Changing an antibody Fv against a Gemella DUF1292 domain-containing protein

Target, the DUF1292 domain-containing protein from Gemella: MISEKFKEYIFIDEENDIIKGRMVRYRFPNGYGASVIEGEDSYGLELLVLEFSESDYGDTATEFTDDVMGFIDDEELDEILERISRLGEDGKEDS

Starting Fv, numbered sequentially along each chain: VH: EVQLVESGGGVVQPGGSLRLSCAASGFTFSFAAMHWVRQAPGKGLEWVSVIQYTGTRKYYADSVKGRFSISRDDSKNSLYLQMNSLRTEDTALYYCAKETGIYVDDGFSYYFFLEVWGQGTTVTVSS VL: QSVLTQPPSASGTPGQRVTISCSGSSSIFGRYGINWYQQLPGTAPKLLIYSDNKRPSGVPDRFSGSKSGTSASLAISGLQSEDEADYYCAALLDGGTGVFGGGTKLTVL

A model of the two together, with the target as the first chain:
Amino acid sequence: MISEKFKEYIFIDEENDIIKGRMVRYRFPNGYGASVIEGEDSYGLELLVLEFSESDYGDTATEFTDDVMGFIDDEELDEILERISRLGEDGKEDS
Amino acid sequence: EVQLVESGGGVVQPGGSLRLSCAASGFTFSFAAMHWVRQAPGKGLEWVSVIQYTGTRKYYADSVKGRFSISRDDSKNSLYLQMNSLRTEDTALYYCAKETGIYVDDGFSYYFFLEVWGQGTTVTVSS
Amino acid sequence: QSVLTQPPSASGTPGQRVTISCSGSSSIFGRYGINWYQQLPGTAPKLLIYSDNKRPSGVPDRFSGSKSGTSASLAISGLQSEDEADYYCAALLDGGTGVFGGGTKLTVL
């Protein structure tokens, strides 16, 4: 659940005793990020896409995505994080 | 609105091949796992295959393993099912289905299901 | 063979409460949420219930689900003629693989 490629963007890495598992949160320069969890009842890695418009902890990203992905393995995580880090690029215009 | 439109169905002899397509719109295709589900005439739903987000992880029902191949092209918002060595028991209406994940306010409870379905494309395998 | 077992049929009269059962292994029921789909004649399936007992937006509250042990139930209260359909229990398992029950044809008498 730690992406070596995107490790510098981690701003939270903590154990959660309620889920008996780990949560790692990523924040990218584009204003989006990801909350990645793996706990006792999770299905592989579970990922929530975050937006950092209202809080530094992150809120659900409602504009671009289905917000939640499951059944992820470590090999897929890097590619999914890459895609999140590029949200907004195709619609970005200089004005 | 999320829409899925299947195509590529037809009539083929046993041992033949068909390629099904599913055109998707209204959502971020690369963030969705995609499924094929089929229904033989007068029968129940049978899950066929899933392809995960990156396209590298794919799973199949035992009944189609080694004969069917699922793929996706995220640049075209399209899902595919290559069906080879077709048998009469593969005769069915084939649905494309989008997996949806949602969360609840606790930030740790996530749920997954097949939310959006196309209308299907018919495959008939007969001699 | 389906790993989720449903009765092949069920019936009721308008206004009645009916239940449709779904059973399976403890490995499925102890780990995975049970979803329910309605399929009206000639249409694609529609999600009614997810994660055992939750309703998506737009599904009337007369549809409810429950799970206990190795059994799940879909309950339909205030039965209406338009509820005549096929009903499937289902789950997404490891790797996101799917499974459907055999389906239950509900007849409104």

All structures and outcomes here are computed, so each verdict reflects a modelled interface and not a laboratory measurement.

1. What does VH Y53Q + F112Y do to the starting design? Prediction: The variant is expected to be a stronger binder. In CDR-H3, VH Y112 keeps the ring's packing on target Y43, E46 and V68 through F71, and its hydroxyl adds a hydrogen bond to target E46. In CDR-H2, the smaller VH Q53 gives up target G70, I72 and I80 but keeps M69 and R83. Its neighbours VH Q52 and T54 gain hydrogen bonds to target F71 and E76, respectively. Either change could be responsible, and both carry forward.

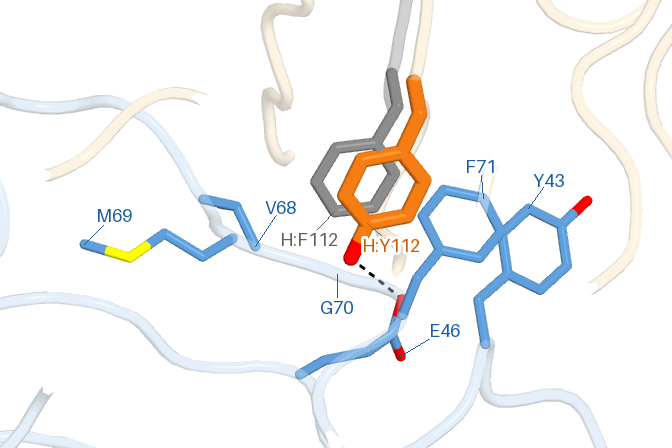
VH F112Y beside target Y43, E46 and V68 through F71, with the old side chain gray, the new one orange and target residues blue. Dashes in these pictures mark polar contacts in a single prediction; some don't hold up in repeat predictions, and the text doesn't count them.

2. How does VH Y110K + VL L92D compare with the best design so far? Prediction: The pair is predicted to impair binding severely, and no reliable pose emerges. VH Y110 lay against target I37, E46 and V68, while VL L92 only grazed target F71. Lysine might complement the glutamate, but it probably cannot replace a flat ring against the two hydrophobic residues.

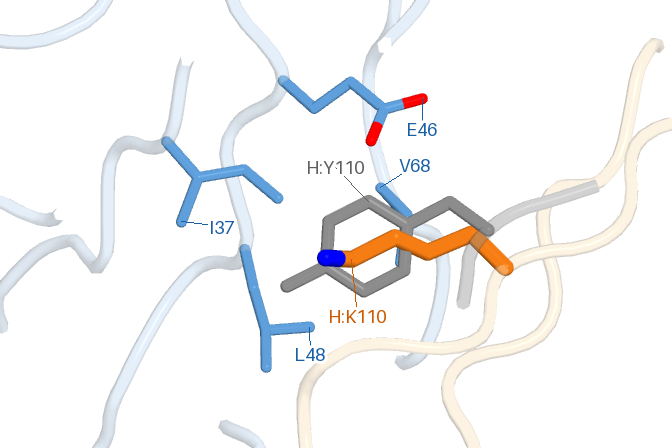
VH Y110K with target I37, E46, L48 and V68.

3. What follows from VH T54R + R57L + VL R31S? Prediction: The variant underperforms badly in silico, leaving its placement uncertain. VH R57 formed salt bridges with target D73 and E76, which leucine cannot do. VH T54 hydrogen-bonded to target E76, and VL R31 touched target S42 and Y43. Losing charge pairing at this acidic patch is one plausible cause.

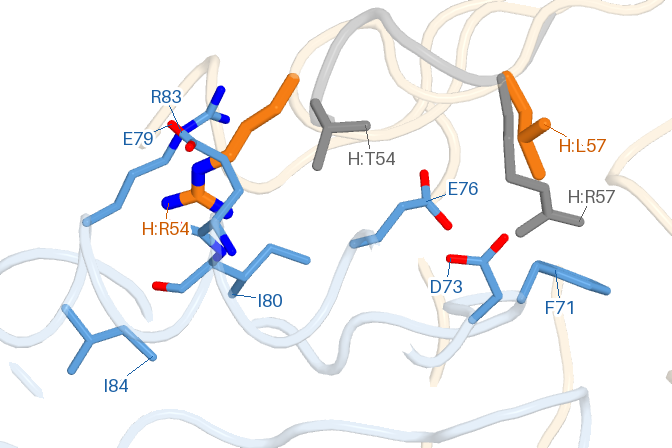
VH T54R + R57L, laid onto the earlier design's pose, with target F71, D73, E76, E79, I80 and R83.

4. What is the effect of VH T28N + D106I + F108Q? Prediction: The predicted effect is negative. VH N28 loses the threonine's hydrogen bond to the target F64 backbone. VH F108 covered target N16, I18, I19 and M23, whereas glutamine packs only on I18. VH I106 finds new packing on target L48 and D59, apparently too little to compensate.

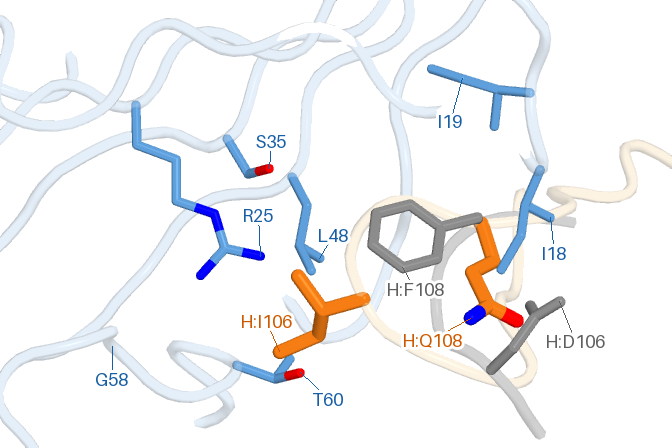
VH F108Q + D106I with target I18, I19, R25, L48 and T60.

5. How does VH S30K + T54I fare? Prediction: It is expected to be a weaker binder. VH K30 keeps the backbone hydrogen bond to target R83 but stops packing on it, and brings a like charge close. VH I54 extends its helix contacts to target R83, yet has no hydroxyl for target E76. That polar bond may matter more than added bulk.

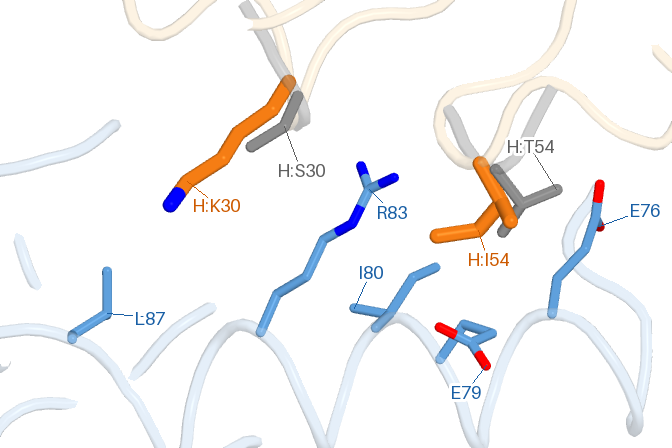
VH T54I + S30K with target E76, E79, I80, R83 and L87.

6. What happens with VH R57E + G101D + Y112P? Prediction: The predicted effect is strongly negative, with no dependable model of the complex. VH E57 puts an acid where arginine paired with target D73 and E76. VH D101 adds another where glycine bonded backbone to backbone with target V68, and VH P112 removes a widely engaged ring. Any of these could be enough.

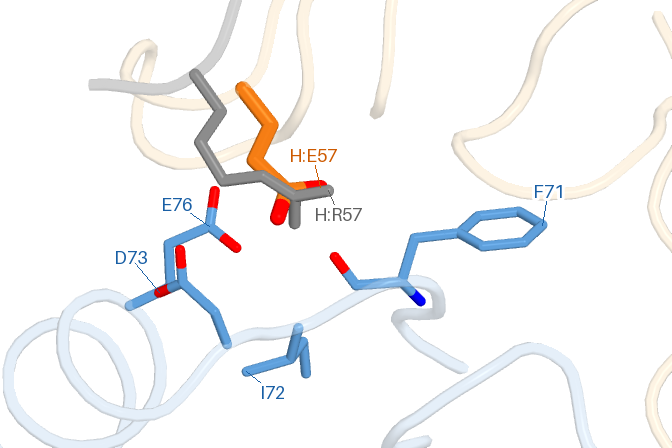
VH R57E with target F71, I72, D73 and E76.

7. What does VH F108W + VL L93Y do? Prediction: The variant performs about the same in silico and is not kept. Tryptophan at VH 108 retains target N16, I19 and M23, trading I18 for G21, R22 and I37. VL 93 only brushes target F71 with either side chain. Broader coverage here brings no evident benefit.

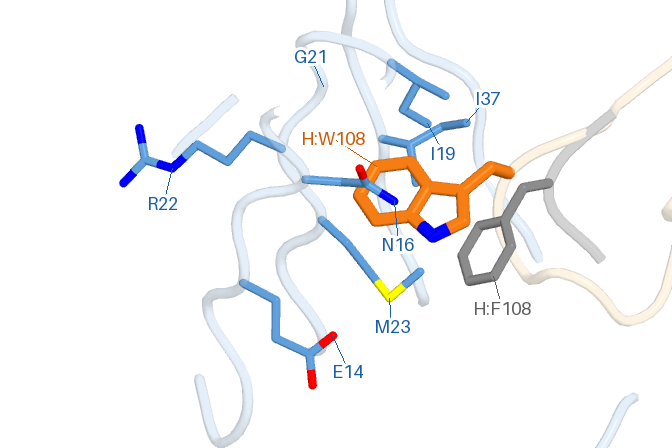
VH F108W with target N16, I19, G21, R22, M23 and I37.

8. What comes of VH T54I + G101R? Prediction: These changes are predicted to impair binding greatly, and the pose becomes unreliable. VH T54I again removes the hydroxyl that bonded to target E76, but the variant carrying it in step 5 suffered less. Suspicion therefore falls on VH R101, whose bulk may prevent the close backbone pairing that glycine made with target V68.

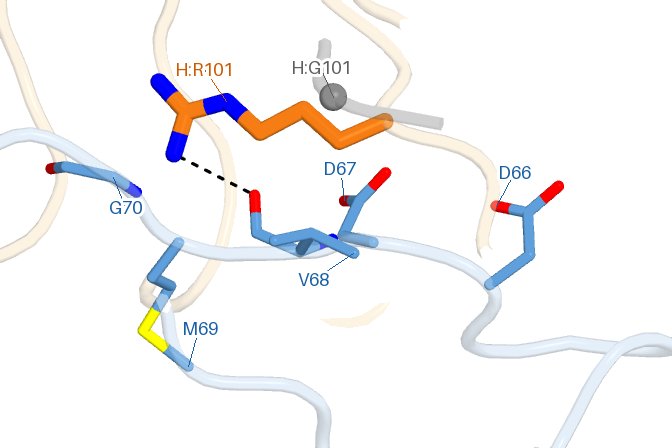
VH G101R with target D66 through G70.

9. How does VH T100N + G101V + Y103M compare? Prediction: It is expected to be a much weaker binder, and its pose shifts. VH V101 packs on target L48 instead of bonding to the target V68 backbone. VH M103 keeps target L48 but loses T60 and V68, and VH N100 loses a faint touch on target D67. The result again suggests that VH 101 has little room for a side chain.

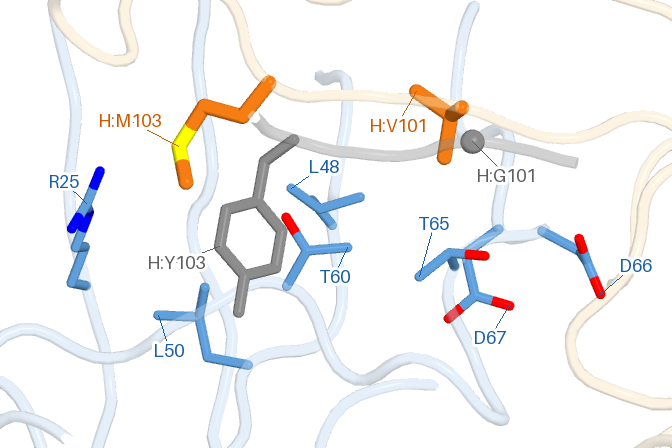
VH Y103M + G101V, with the old binder laid onto the new pose, near target L48, L50, T60, D66 and D67.

10. What is the outcome of VH Q52R + Y103D + VL G96M? Prediction: The combination outperforms the best design so far in silico. VH Q52 bonded to the target F71 backbone and packed on E76. Arginine bonds to the target G70 backbone and packs on F71, and its charge may suit this acidic target. VH D103 largely lets go of target L48, T60 and V68, and VL M96 makes no lasting contact. VH R52 is the likeliest contributor, though it is not isolated, and all three changes carry forward.

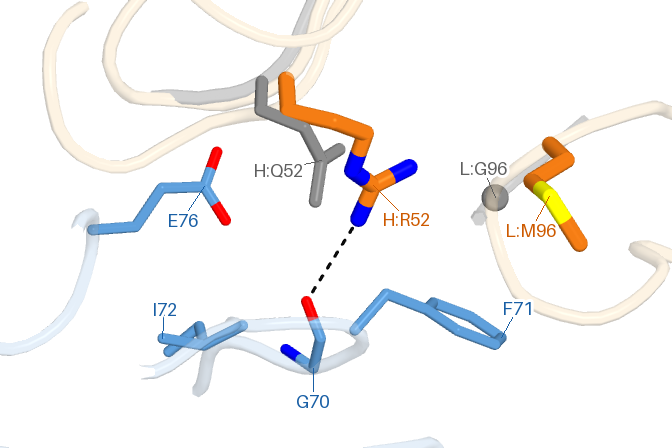
VH Q52R + VL G96M with target G70, F71, I72 and E76.

11. What does VH G26Y + F31L + F108E do? Prediction: The predicted effect is neutral, so the changes are set aside. VH L31 stays on target M69 and L87 and swaps V49 for I84, suggesting that another hydrophobic residue can serve there. VH Y26 has no stable partner. VH E108 keeps only target I18, so the ring's wider contacts seem dispensable.

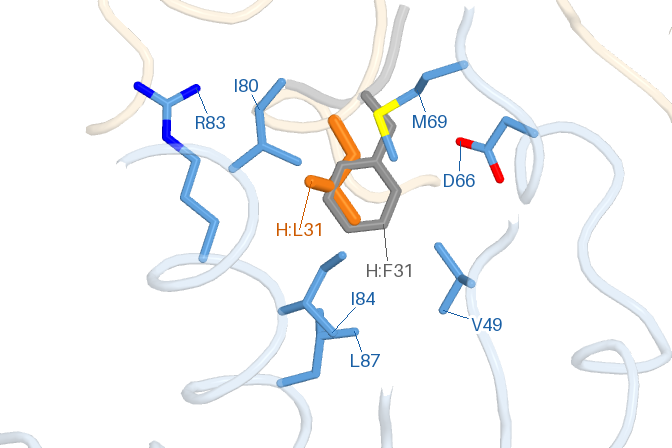
VH F31L with target V49, M69, I80, I84 and L87.

12. How does VH A32K + VL Y32W fare? Prediction: The pair underperforms in silico. VH A32 scarcely reached target D66, whereas lysine forms a salt bridge and a hydrogen bond with it. VL W32 packs on target F71, leaving the contact that tyrosine had with target Y43. That loss, or the cost of burying lysine, may outweigh the new bonds, but the contacts do not settle it.

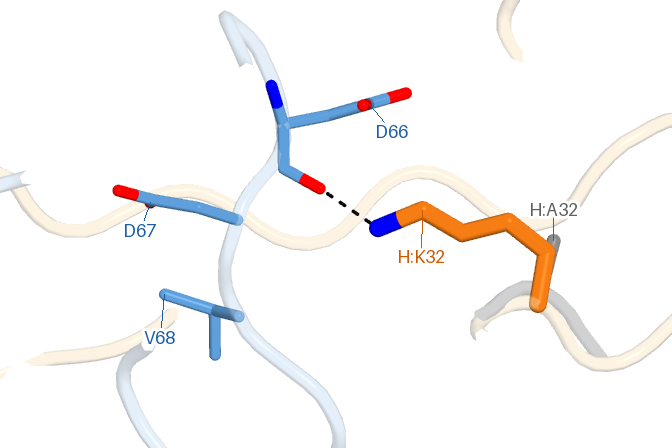
VH A32K with target D66, D67 and V68.

13. What follows from VL L92Q + D94N? Prediction: Binding is expected to stay much the same, and neither change is kept. VL Q92 loses a marginal contact with target Y43, and VL N94 only skims target F71, where aspartate had packed. These CDR-L3 contacts appear to contribute little.

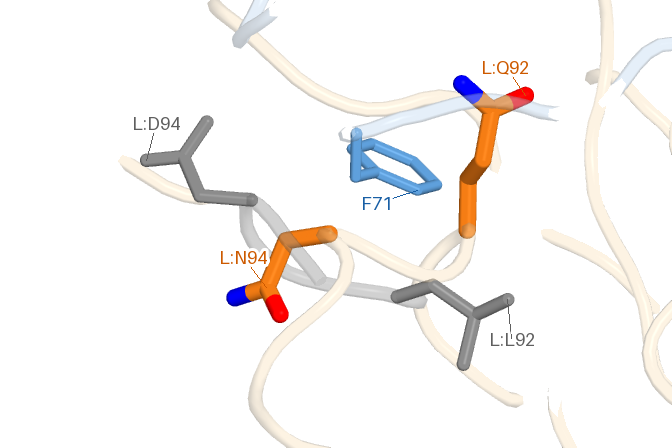
VL D94N + L92Q with target F71.

14. What happens with VH R52W + VL D94P? Prediction: A much weaker binder is expected. VH W52 packs on target I72 and E76, abandoning arginine's hold on G70 and F71, and nearby VH T54 loses its bond to target E76. VL P94 adds target Y43 to its F71 contact. The extra packing probably cannot replace the lost hydrogen bonds, although proline may also distort its loop.

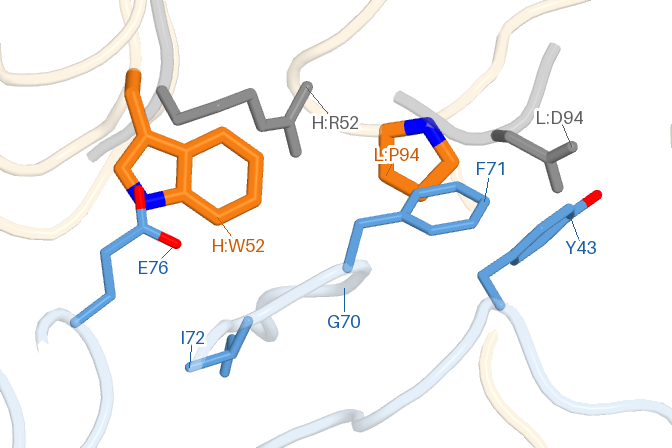
VH R52W + VL D94P with target Y43, G70, F71, I72 and E76.

15. What is the effect of VH D103R + VL M96G? Prediction: This pair is predicted to improve binding. Where aspartate hardly made contact, VH R103 packs on target L48 and hydrogen-bonds to T60, as the original tyrosine did. VH G101 regains its bond to target V68, and the VH K98 salt bridge moves from target D66 to D67. VL 96 returns to glycine and only grazes target F71, so arginine's reach and charge are the likelier cause. Both changes carry forward.

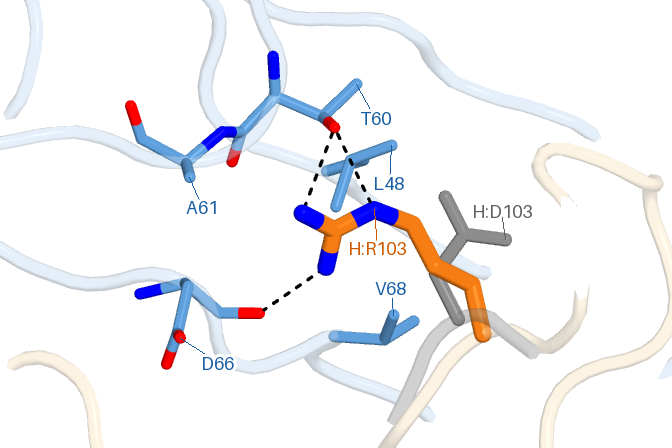
VH D103R with target L48, T60, A61, D66 and V68.

16. How does VH A32S + F108H + Y110H compare? Prediction: It is roughly level in silico, and the best design so far stands. VH H110 preserves the packing on target I37, E46 and V68 and adds a hydrogen bond to E46, so a smaller ring seems adequate. VH H108 keeps target I18 but loses I19 and M23, while VH S32 gains a light touch on target D67.

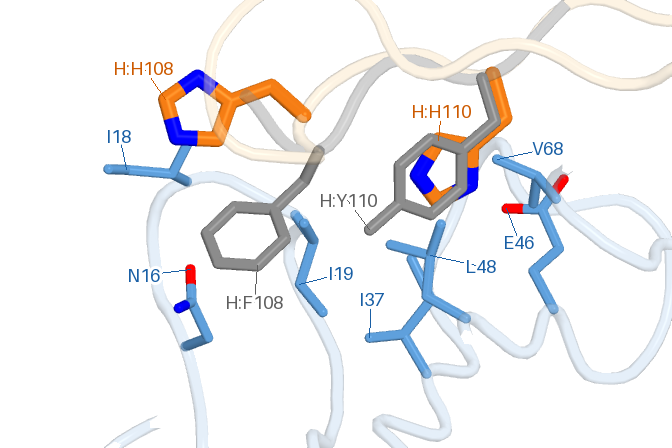
VH Y110H + F108H with target I18, I19, I37, E46 and V68.

17. What comes of VH R52L + R103K + Y110L? Prediction: The predicted effect is heavily negative. VH L52 cannot hydrogen-bond to target G70 and scarcely reaches F71. VH K103 keeps target L48 but loses the bond to T60, and VH L110 loses target I37. Each change removes a contact, so the blame cannot be divided.

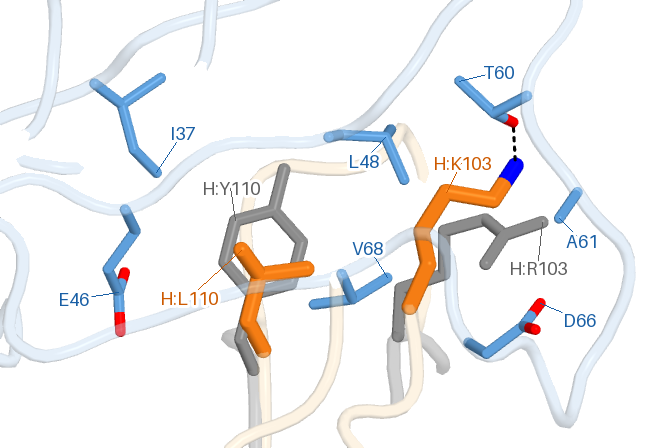
VH Y110L + R103K with target I37, E46, L48, T60 and V68.

18. What does VH R52F + VL L92F do? Prediction: The variant underperforms by a wide margin in silico. Both new rings pack on target F71, but VH 52 loses its bond to the target G70 backbone, and VH Y112 loses contact with target F71. The rings may crowd that residue. Together with steps 14 and 17, this suggests that VH 52 needs a flexible hydrogen-bond donor.

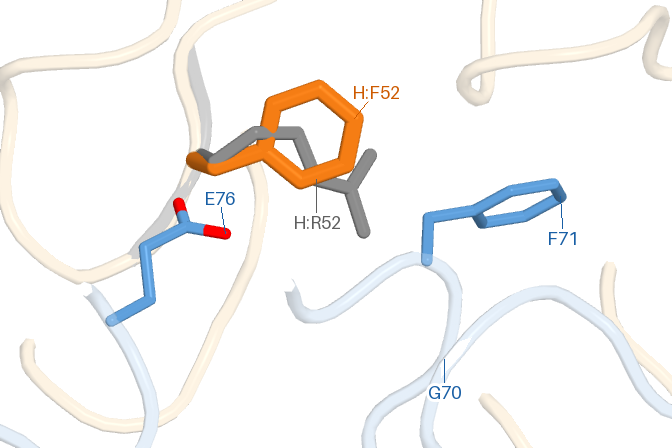
VH R52F with target G70, F71 and E76.

The best design overall comes from step 15 and is expected to be a much stronger binder than the start. It has a confidently modelled interface and carries VH Q52R + Y53Q + Y103R + F112Y, with VL unchanged.

Final Fv: VH: EVQLVESGGGVVQPGGSLRLSCAASGFTFSFAAMHWVRQAPGKGLEWVSVIRQTGTRKYYADSVKGRFSISRDDSKNSLYLQMNSLRTEDTALYYCAKETGIRVDDGFSYYYFLEVWGQGTTVTVSS VL: QSVLTQPPSASGTPGQRVTISCSGSSSIFGRYGINWYQQLPGTAPKLLIYSDNKRPSGVPDRFSGSKSGTSASLAISGLQSEDEADYYCAALLDGGTGVFGGGTKLTVL

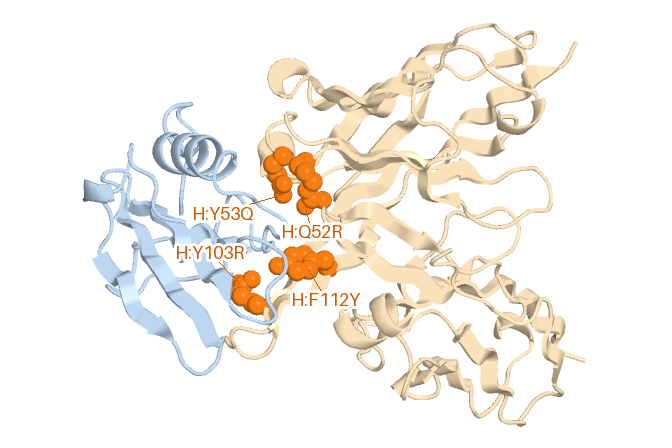
The final complex, with the target pale blue, the binder pale orange and the side chains that differ from the start as orange spheres.

The predictions favor a binder that grips the target loop from V68 to F71 through both hydrogen bonds and packing. That means glycine at VH 101, arginine at VH 52, tyrosine at VH 112 and an aromatic ring, tyrosine or histidine, at VH 110. Around this core they favor VH R57 and T54 against target D73 and E76, and arginine at VH 103 reaching target L48 and T60. The final design also has a hydrophobic residue at VH 31 by target M69 and L87, VH K98 paired with target D67, and VL R31 and Y32 against target Y43. VH 108 appears tolerant of varied side chains.

The predictions disfavor variants that add a side chain at VH 101, put a hydrophobic residue at VH 52, remove the positive charge at VH 57, or drop the hydroxyl at VH 54 or the ring at VH 110. Because every step combines changes, these preferences are inferences. Across them, keeping the existing hydrogen bonds tends to fare better in silico than adding bulk.